# Editing a nanobody against a bacterial PCRF domain

The target was a bacterial PCRF domain-containing protein, of which this sequence may represent a single domain. The site was a mostly helical surface, where acidic side chains surrounded a nonpolar patch of methionine, leucine and valine.

Target sequence: RYDELNELLSDPDVVSDPKRLRALSKEQSGITAPVETYREYKNVNEQINETKDLLGEKLDDEMREMAKEVFAELQKEKADLEERLKLLL

Starting nanobody: DVQLVESGGGLVQAGGSLRVSCAASGRTFSIRIVGWFRQAPGKEREFVAAINWSGGSTYYADSVKGRFTISRDSAKNTVYLQMNSLKPEDTAVYYCAARDRRRVGPADIPENYDYWGQGTQVTVSS

The two are predicted to dock like this:
């Protein structure tokens, strides 16, 4: 529905109809933030898994430390997104 | 999009020092890692150094360890490469590159970088 709403809000026939535009815009604003936040959460979880895989490989000590730092950043980002999702739901 | 602009290249005598800069603009919050690469004529692009944009950890190629220092000024969205004890073999075009926060992988592989600057020429005379 999110992609459909975005396409409808760009449609000249919809944009020229004030009642329809207003109704679709209201629906979009109630959906956009949760959908975008959840997509970002899924992406961060994917990156966490990929970083775990990288840390399981043989790496230079310095590159391993950089990857560990990225892993810690991703865990914090995950926690922040979980908090945002609680507020949006 | 992120835009990267290098500056500070030039001609310097062997044993001398030079600092190159990489100014980032646009969606800079999406940057995870910034790296410096270099390419001499007829050679492949070679990793030089990388820094975690927010965390500050660094990684250097063996050929530059102890001579080059990568750093970041967060207030200016700028990454620096301080090059000391320069040698003629350091002569190259130096490229700044940035990795989007969505990408994971070793920091010394150019294919793991999403945004590239135009390059700045560093020439070290003997």
């Amino acid at each position: 529905r999110y992609d459909e709403l975005n396409e409808l809000l760009s449609d000249p026939d919809v944009v020229s109809d004030p009642k329809r535009l207003r109704a679709l815009s209201k629906e979009q604003s109630g959906i956009t933030a949760p959908v975008e936040t959840y997509r970002e959460y899924k992406n961060v979880n994917e990156q966490i898994n990929e970083t775990k895989d990288l840390l399981g490989e043989k790496l230079d000590d310095e590159m391993r430390e950089m990857a560990k730092e990225v892993f810690a950043e991703l865990q914090k980002e995950k926690a922040d997104l979980e908090e945002r999702l609680k507020l949006l739901l | 999009d992120v835009q990267l602009v290098e500056s500070g290249g030039g001609l310097v005598q062997a044993g001398g020092s030079l600092r190159v800069s990489c100014a980032a603009s646009g969606r800079t919050f999406s940057i995870r890692i910034v790296g410096w690469f270099r390419q001499a004529p007829g050679k492949e692009r070679e990793f030089v150094a990388a820094i975690n944009w927010s965390g500050g950890s660094t990684y250097y190629a063996d050929s530059v360890k102890g001579r080059f220092t990568i750093s970041r000024d967060s207030a200016k969205n700028t990454v620096y490469l301080q090059m000391n004890s320069l040698k003629p073999e350091d002569t190259a075009v130096y490229y700044c590159a940035a990795r989007d926060r969505r990408r994971v992988g070793p920091a010394d592989i150019p294919e793991n970088y999403d945004y590239w600057g135009q390059g700045t020429q560093v020439t070290v005379s003997s």

Residues are numbered sequentially along each chain, without an antibody numbering scheme. All structures and outcomes were computed, and none was tested experimentally. Each variant was made from, and compared with, the parent, meaning the best nanobody so far.

## 1. Position 52

The edit was N to L at position 52 in CDR2, where asparagine hydrogen-bonded to target E69 and E73. It was predicted to be neutral, and the parent stayed. Leucine gave up those bonds but packed against target M66 and E69, so nonpolar contact may have offset the loss.

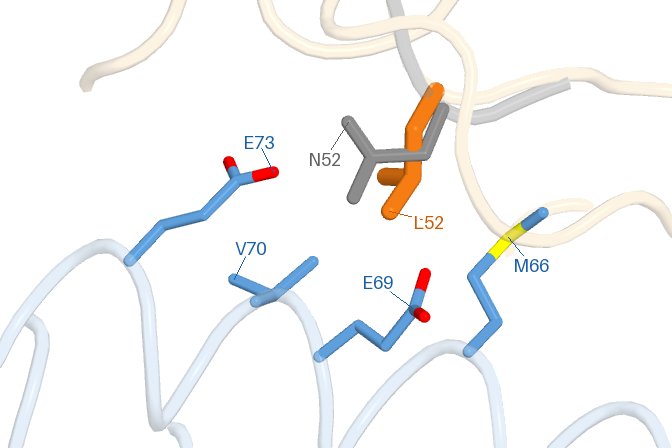
N to L at position 52 beside target M66, E69, V70 and E73, with the old side chain gray, the new one orange and target residues blue. Dashes in these pictures mark polar contacts in a single prediction; a bond that most other predictions lack is treated as absent in the text.

## 2. Position 106

P to R at position 106 replaced a CDR3 proline that rested on target L54 and M63. The edit was predicted to be beneficial and was carried forward. Arginine packed only on M63 and formed no salt bridge, so the contacts did not explain the gain, although positive charge may suit this acidic surface.

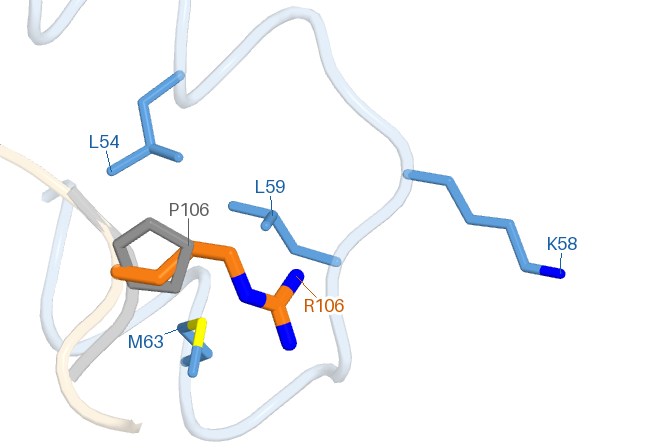
P to R at position 106, with target L54, K58, L59 and M63.

## 3. Positions 54, 104 and 106

This variant combined S to N at position 54, V to T at position 104 and R to P at position 106. The serine had hydrogen-bonded to target E73, the valine had packed on Q47 and E50, and the arginine on M63.

Predicted affinity was essentially unchanged, leaving the parent in place. Asparagine only grazed target E73, threonine hydrogen-bonded to E50, and proline recovered L54. Gains and losses may have cancelled.

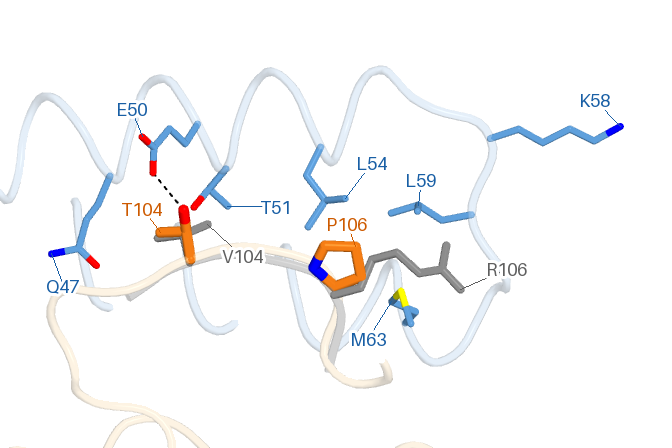
V to T at position 104 and R to P at position 106, with target Q47, E50, T51, L54 and M63 among the residues drawn.

## 4. Positions 103, 104 and 109

CDR3 received R to V at position 103, V to A at position 104 and I to N at position 109. The arginine had brushed target Q47, the valine had packed on Q47 and E50, and the isoleucine had made no lasting contact.

The combination was predicted to stabilize the complex and became the parent. Contacts at the edited positions hardly changed, but the backbones of binder R101, R102 and Y60 gained hydrogen bonds to target Q47, N43 and E62, respectively. Smaller side chains perhaps let CDR3 settle closer, though no edit could be credited individually.

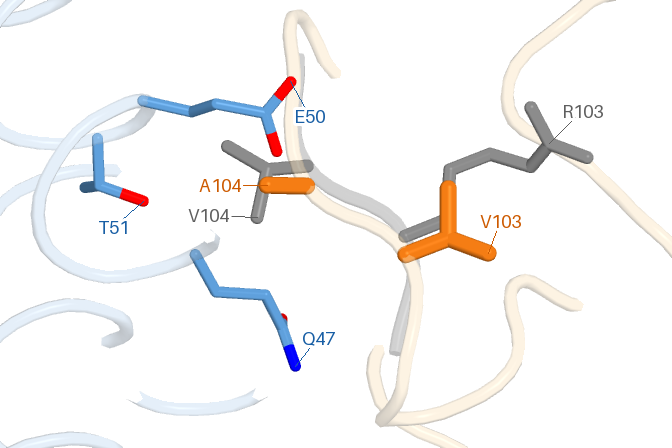
V to A at position 104 and R to V at position 103, near target Q47, E50 and T51.

## 5. Positions 54 and 103

S to A at position 54 removed the hydroxyl that bonded to target E73, while V to A at position 103 shortened a side chain that grazed Q47. The pair was expected to reduce affinity and was dropped. Each alanine made only marginal contact. The lost bond was an uncertain explanation, since variant 3 had also lacked it.

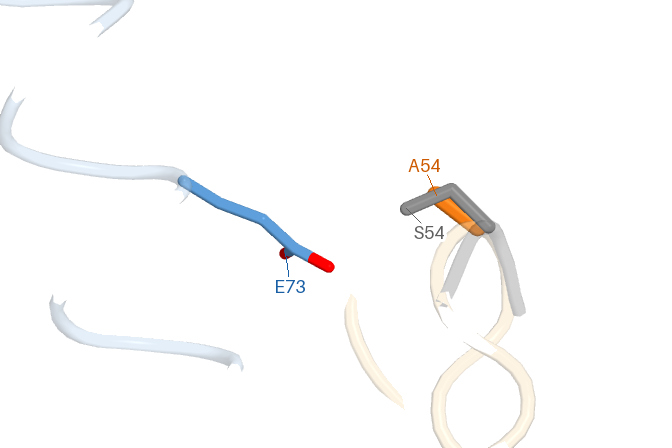
S to A at position 54, beside target E73.

## 6. Positions 32 and 107

The edits were R to Y at position 32 in CDR1 and A to L at position 107 in CDR3. The arginine had packed on target V70 and formed salt bridges with E73 and E77, while the alanine had skimmed M63 and M66.

This variant was predicted to be strongly deleterious and was discarded. Leucine packed on the methionines, but tyrosine had no stable contact. Losing the arginine's charge pairing was a plausible cause, though leucine's bulk could have contributed.

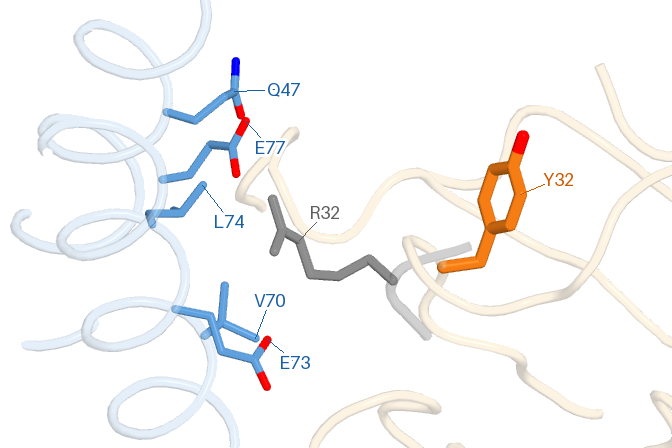
R to Y at position 32, with target Q47, V70, E73, L74 and E77.

## 7. Positions 59 and 105

Y to L at position 59 in CDR2 accompanied G to Q at position 105 in CDR3. The tyrosine had lain against target D60, E62 and M63, and the glycine had lightly touched L54.

Expected affinity fell sharply, so the parent stayed. Leucine no longer reached target D60, glutamine added little, and binder A104 lost its packing on target E50. Removing the ring or crowding the glycine turn could have been responsible.

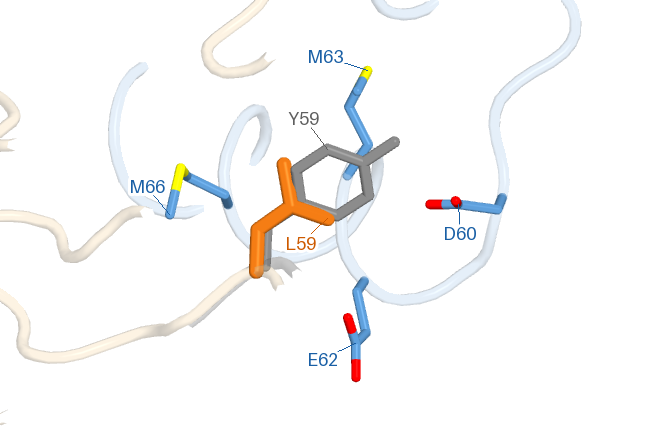
Y to L at position 59, with target D60, E62, M63 and M66.

## 8. Position 52

N to R at position 52 replaced the asparagine bonded to target E69 and E73. It was predicted to destabilize the complex severely and was not kept. The variant could not be placed reliably on the target. Because leucine had been tolerated, arginine was probably too long for this spot, despite its complementary charge.

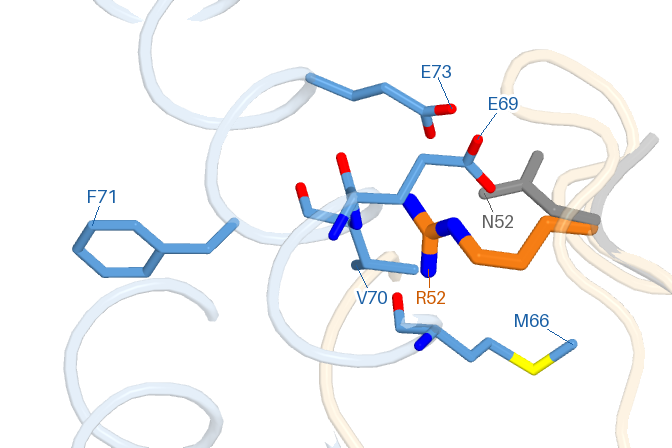
N to R at position 52, overlaid on the parent's pose, with target M66, E69, V70, F71 and E73.

## 9. Positions 50 and 108

Next came A to V at position 50 in CDR2 and D to S at position 108 in CDR3. The alanine had grazed target M66, and the aspartate had packed on M63.

Together they were predicted to be highly deleterious, and neither was retained. Valine packed on M66, serine largely lost M63, and binder R106 formed a salt bridge with target E57. Crowding at M66 or poorer coverage of M63 may have outweighed the new contacts.

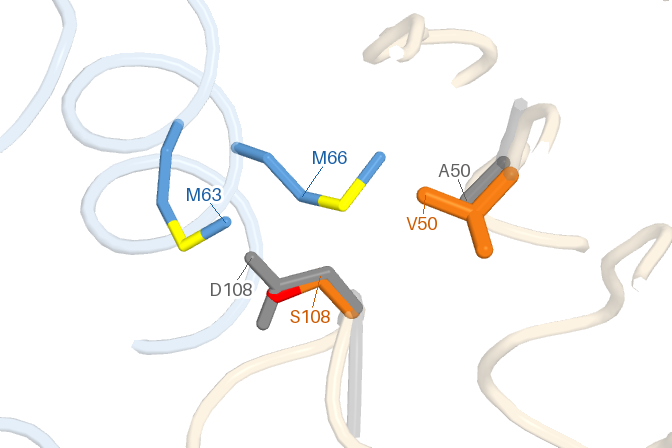
A to V at position 50 and D to S at position 108, beside target M63 and M66.

## 10. Positions 55 and 105

The edits were G to S at position 55 and G to T at position 105. The first glycine had skimmed target E69 and E73, the second L54. A large loss of affinity was predicted, and the parent remained. No dependable binding pose emerged, perhaps because one or both loops needed glycine's backbone freedom.

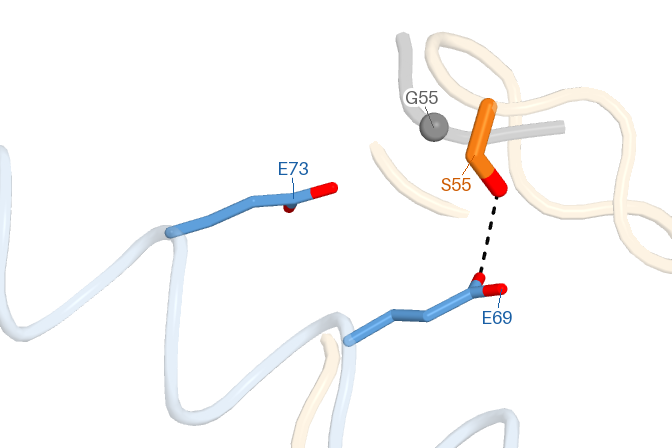
G to S at position 55, near target E69 and E73.

## 11. Position 55

G to N at position 55 changed only the CDR2 glycine beside target E69 and E73. The edit was expected to reduce affinity greatly and was set aside. Asparagine hydrogen-bonded to E69, but binder N52 lost its packing there and binder S57 its backbone bond. A side chain here apparently disturbed its neighbors' fit.

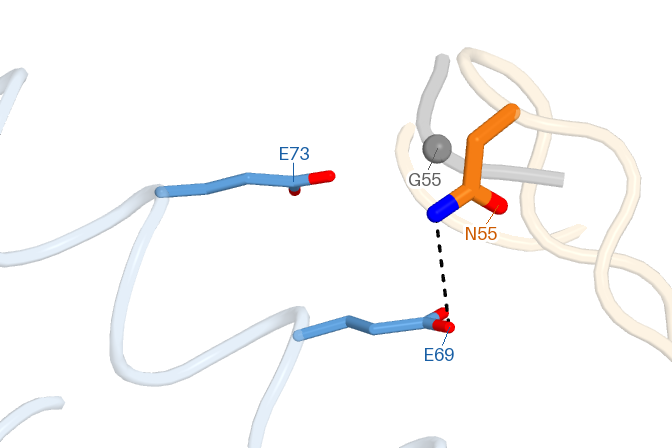
G to N at position 55, with target E69 and E73.

## 12. Positions 54 and 99

S to N at position 54 was paired with R to I at position 99 in CDR3. The serine had bonded to target E73, and the arginine had brushed V70.

The pair was expected to enhance affinity and became the parent. Asparagine merely grazed E73, isoleucine made no persistent contact, and binder Y60 lost its backbone bond to target E62. These contacts left the gain unexplained.

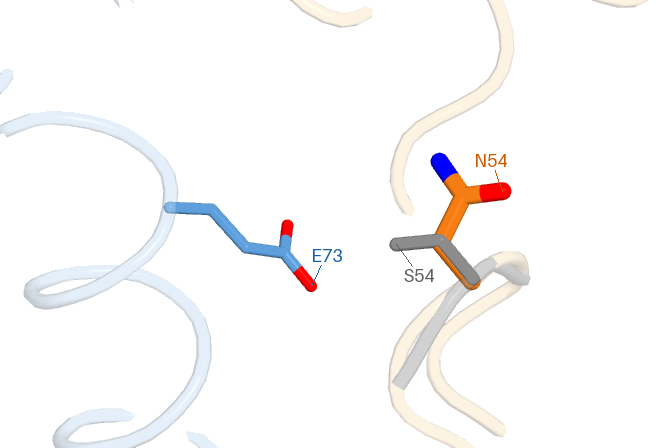
S to N at position 54, beside target E73.

## 13. Positions 103, 104 and 106

This variant carried V to S at position 103, A to V at position 104 and R to P at position 106. The valine had grazed target Q47, the alanine had packed on Q47 and E50, and the arginine now lay on L54 and M63.

The complex was predicted to be much less stable, and the parent was kept. Positions 103 and 104 retained their contacts, but proline missed target M63, and binder Y59 lost its hydrogen bond to target D60. The edits may jointly have shifted the fit.

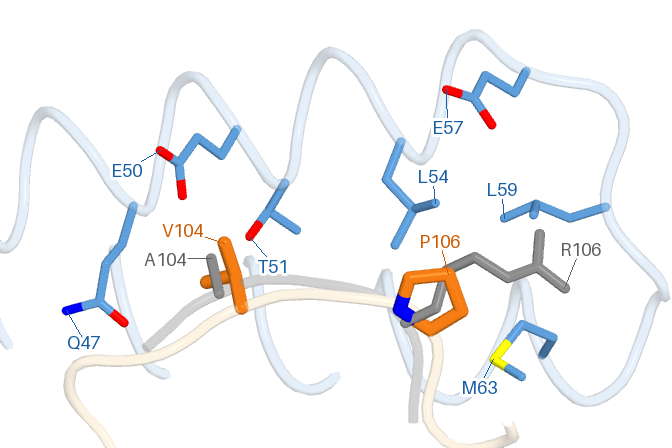
A to V at position 104 and R to P at position 106, with target Q47, E50, L54 and M63 among the residues drawn.

## 14. Position 104

A to V at position 104 was made alone, enlarging the residue against target Q47 and E50. It was predicted to be deleterious, though less so than variant 13, and was dropped. Valine also reached target T51, but binder R101 and R102 lost their backbone bonds to target Q47 and N43. This mirrored variant 4, suggesting that alanine let the loop lie closer.

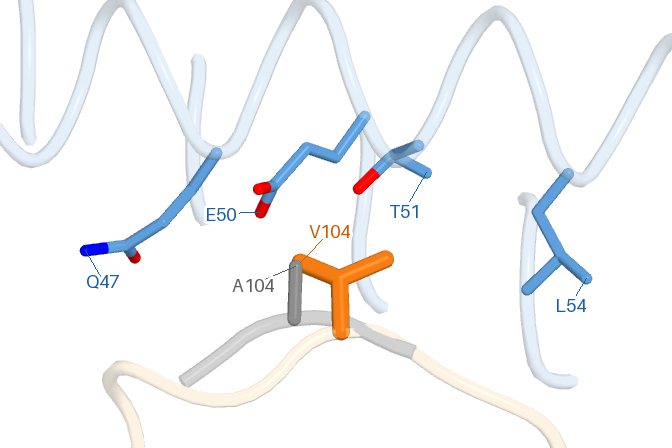
A to V at position 104, with target Q47, E50, T51 and L54.

## 15. Positions 102 and 108

R to L at position 102 came with D to Y at position 108. The arginine had packed on target N43 and bonded to it through its backbone, while the aspartate had rested on M63.

The edits were predicted to destabilize the complex markedly and were discarded. Tyrosine kept M63, but leucine's backbone bonded to target Q47 instead of N43, and binder R101 and A104 lost their Q47 contacts. Either edit might have displaced CDR3.

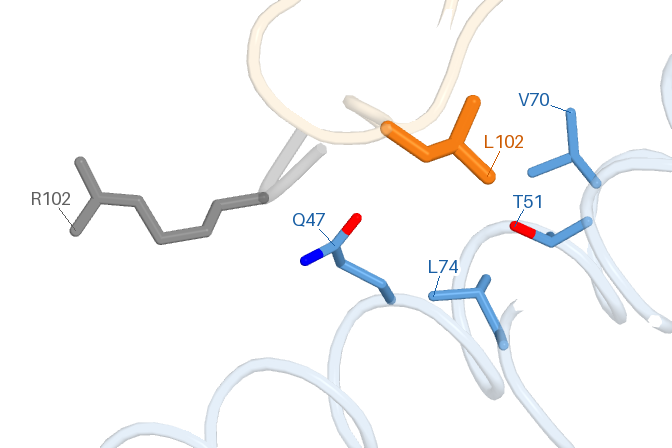
R to L at position 102, with the parent overlaid on the variant's pose, near target Q47, T51, V70 and L74.

## 16. Positions 33 and 57

The edits were I to L at position 33 in CDR1 and S to H at position 57 in CDR2. The isoleucine had packed on target M66, and the serine had bonded to E69 through its side chain and backbone.

Predicted affinity dropped steeply, and the parent stayed. Leucine barely reached M66. Histidine packed on target E65 and E69 but kept only the backbone bond, and binder N52 lost its bond to target E73. Weaker packing and a disrupted polar network probably both mattered.

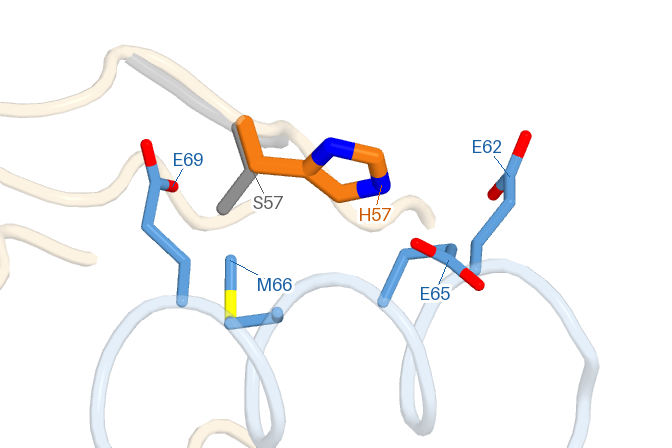
S to H at position 57, with target E62, E65, M66 and E69.

## The resulting design

Variant 12 was best overall, with a confidently modelled interface and a large predicted improvement over the start. It carried N54, I99, V103, A104, R106 and N109.

Final nanobody: DVQLVESGGGLVQAGGSLRVSCAASGRTFSIRIVGWFRQAPGKEREFVAAINWNGGSTYYADSVKGRFTISRDSAKNTVYLQMNSLKPEDTAVYYCAAIDRRVAGRADNPENYDYWGQGTQVTVSS

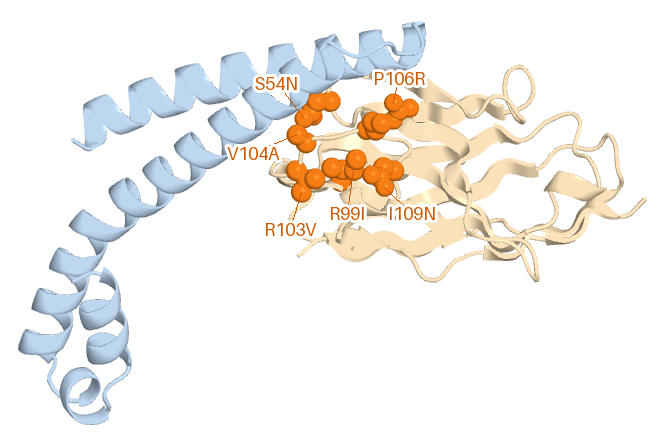
The whole final complex, with the target pale blue, the binder pale orange and side chains that differ from the start as orange spheres.

## What this target wants

The predictions favored binder arginines at the acidic edges, with R32 pairing with target E73 and E77, and R101 with E40. Compact polar residues, binder N52 and S57, suited target E69. Binder I33, Y59, R106 and D108 together covered the nonpolar patch of target L54, M63 and M66. A small residue at binder position 104 appeared to let the R101 and R102 backbones bond to target Q47 and N43.

Single edits argued against arginine at position 52, asparagine in place of G55, and valine in place of A104. Replacing binder R32, I33, A50, S57, Y59, R102, G105, A107 or D108 was disfavored too, but only in combinations, leaving individual effects uncertain. Overall, the predictions favored preserving the loops' close fit over adding bulk for an extra contact.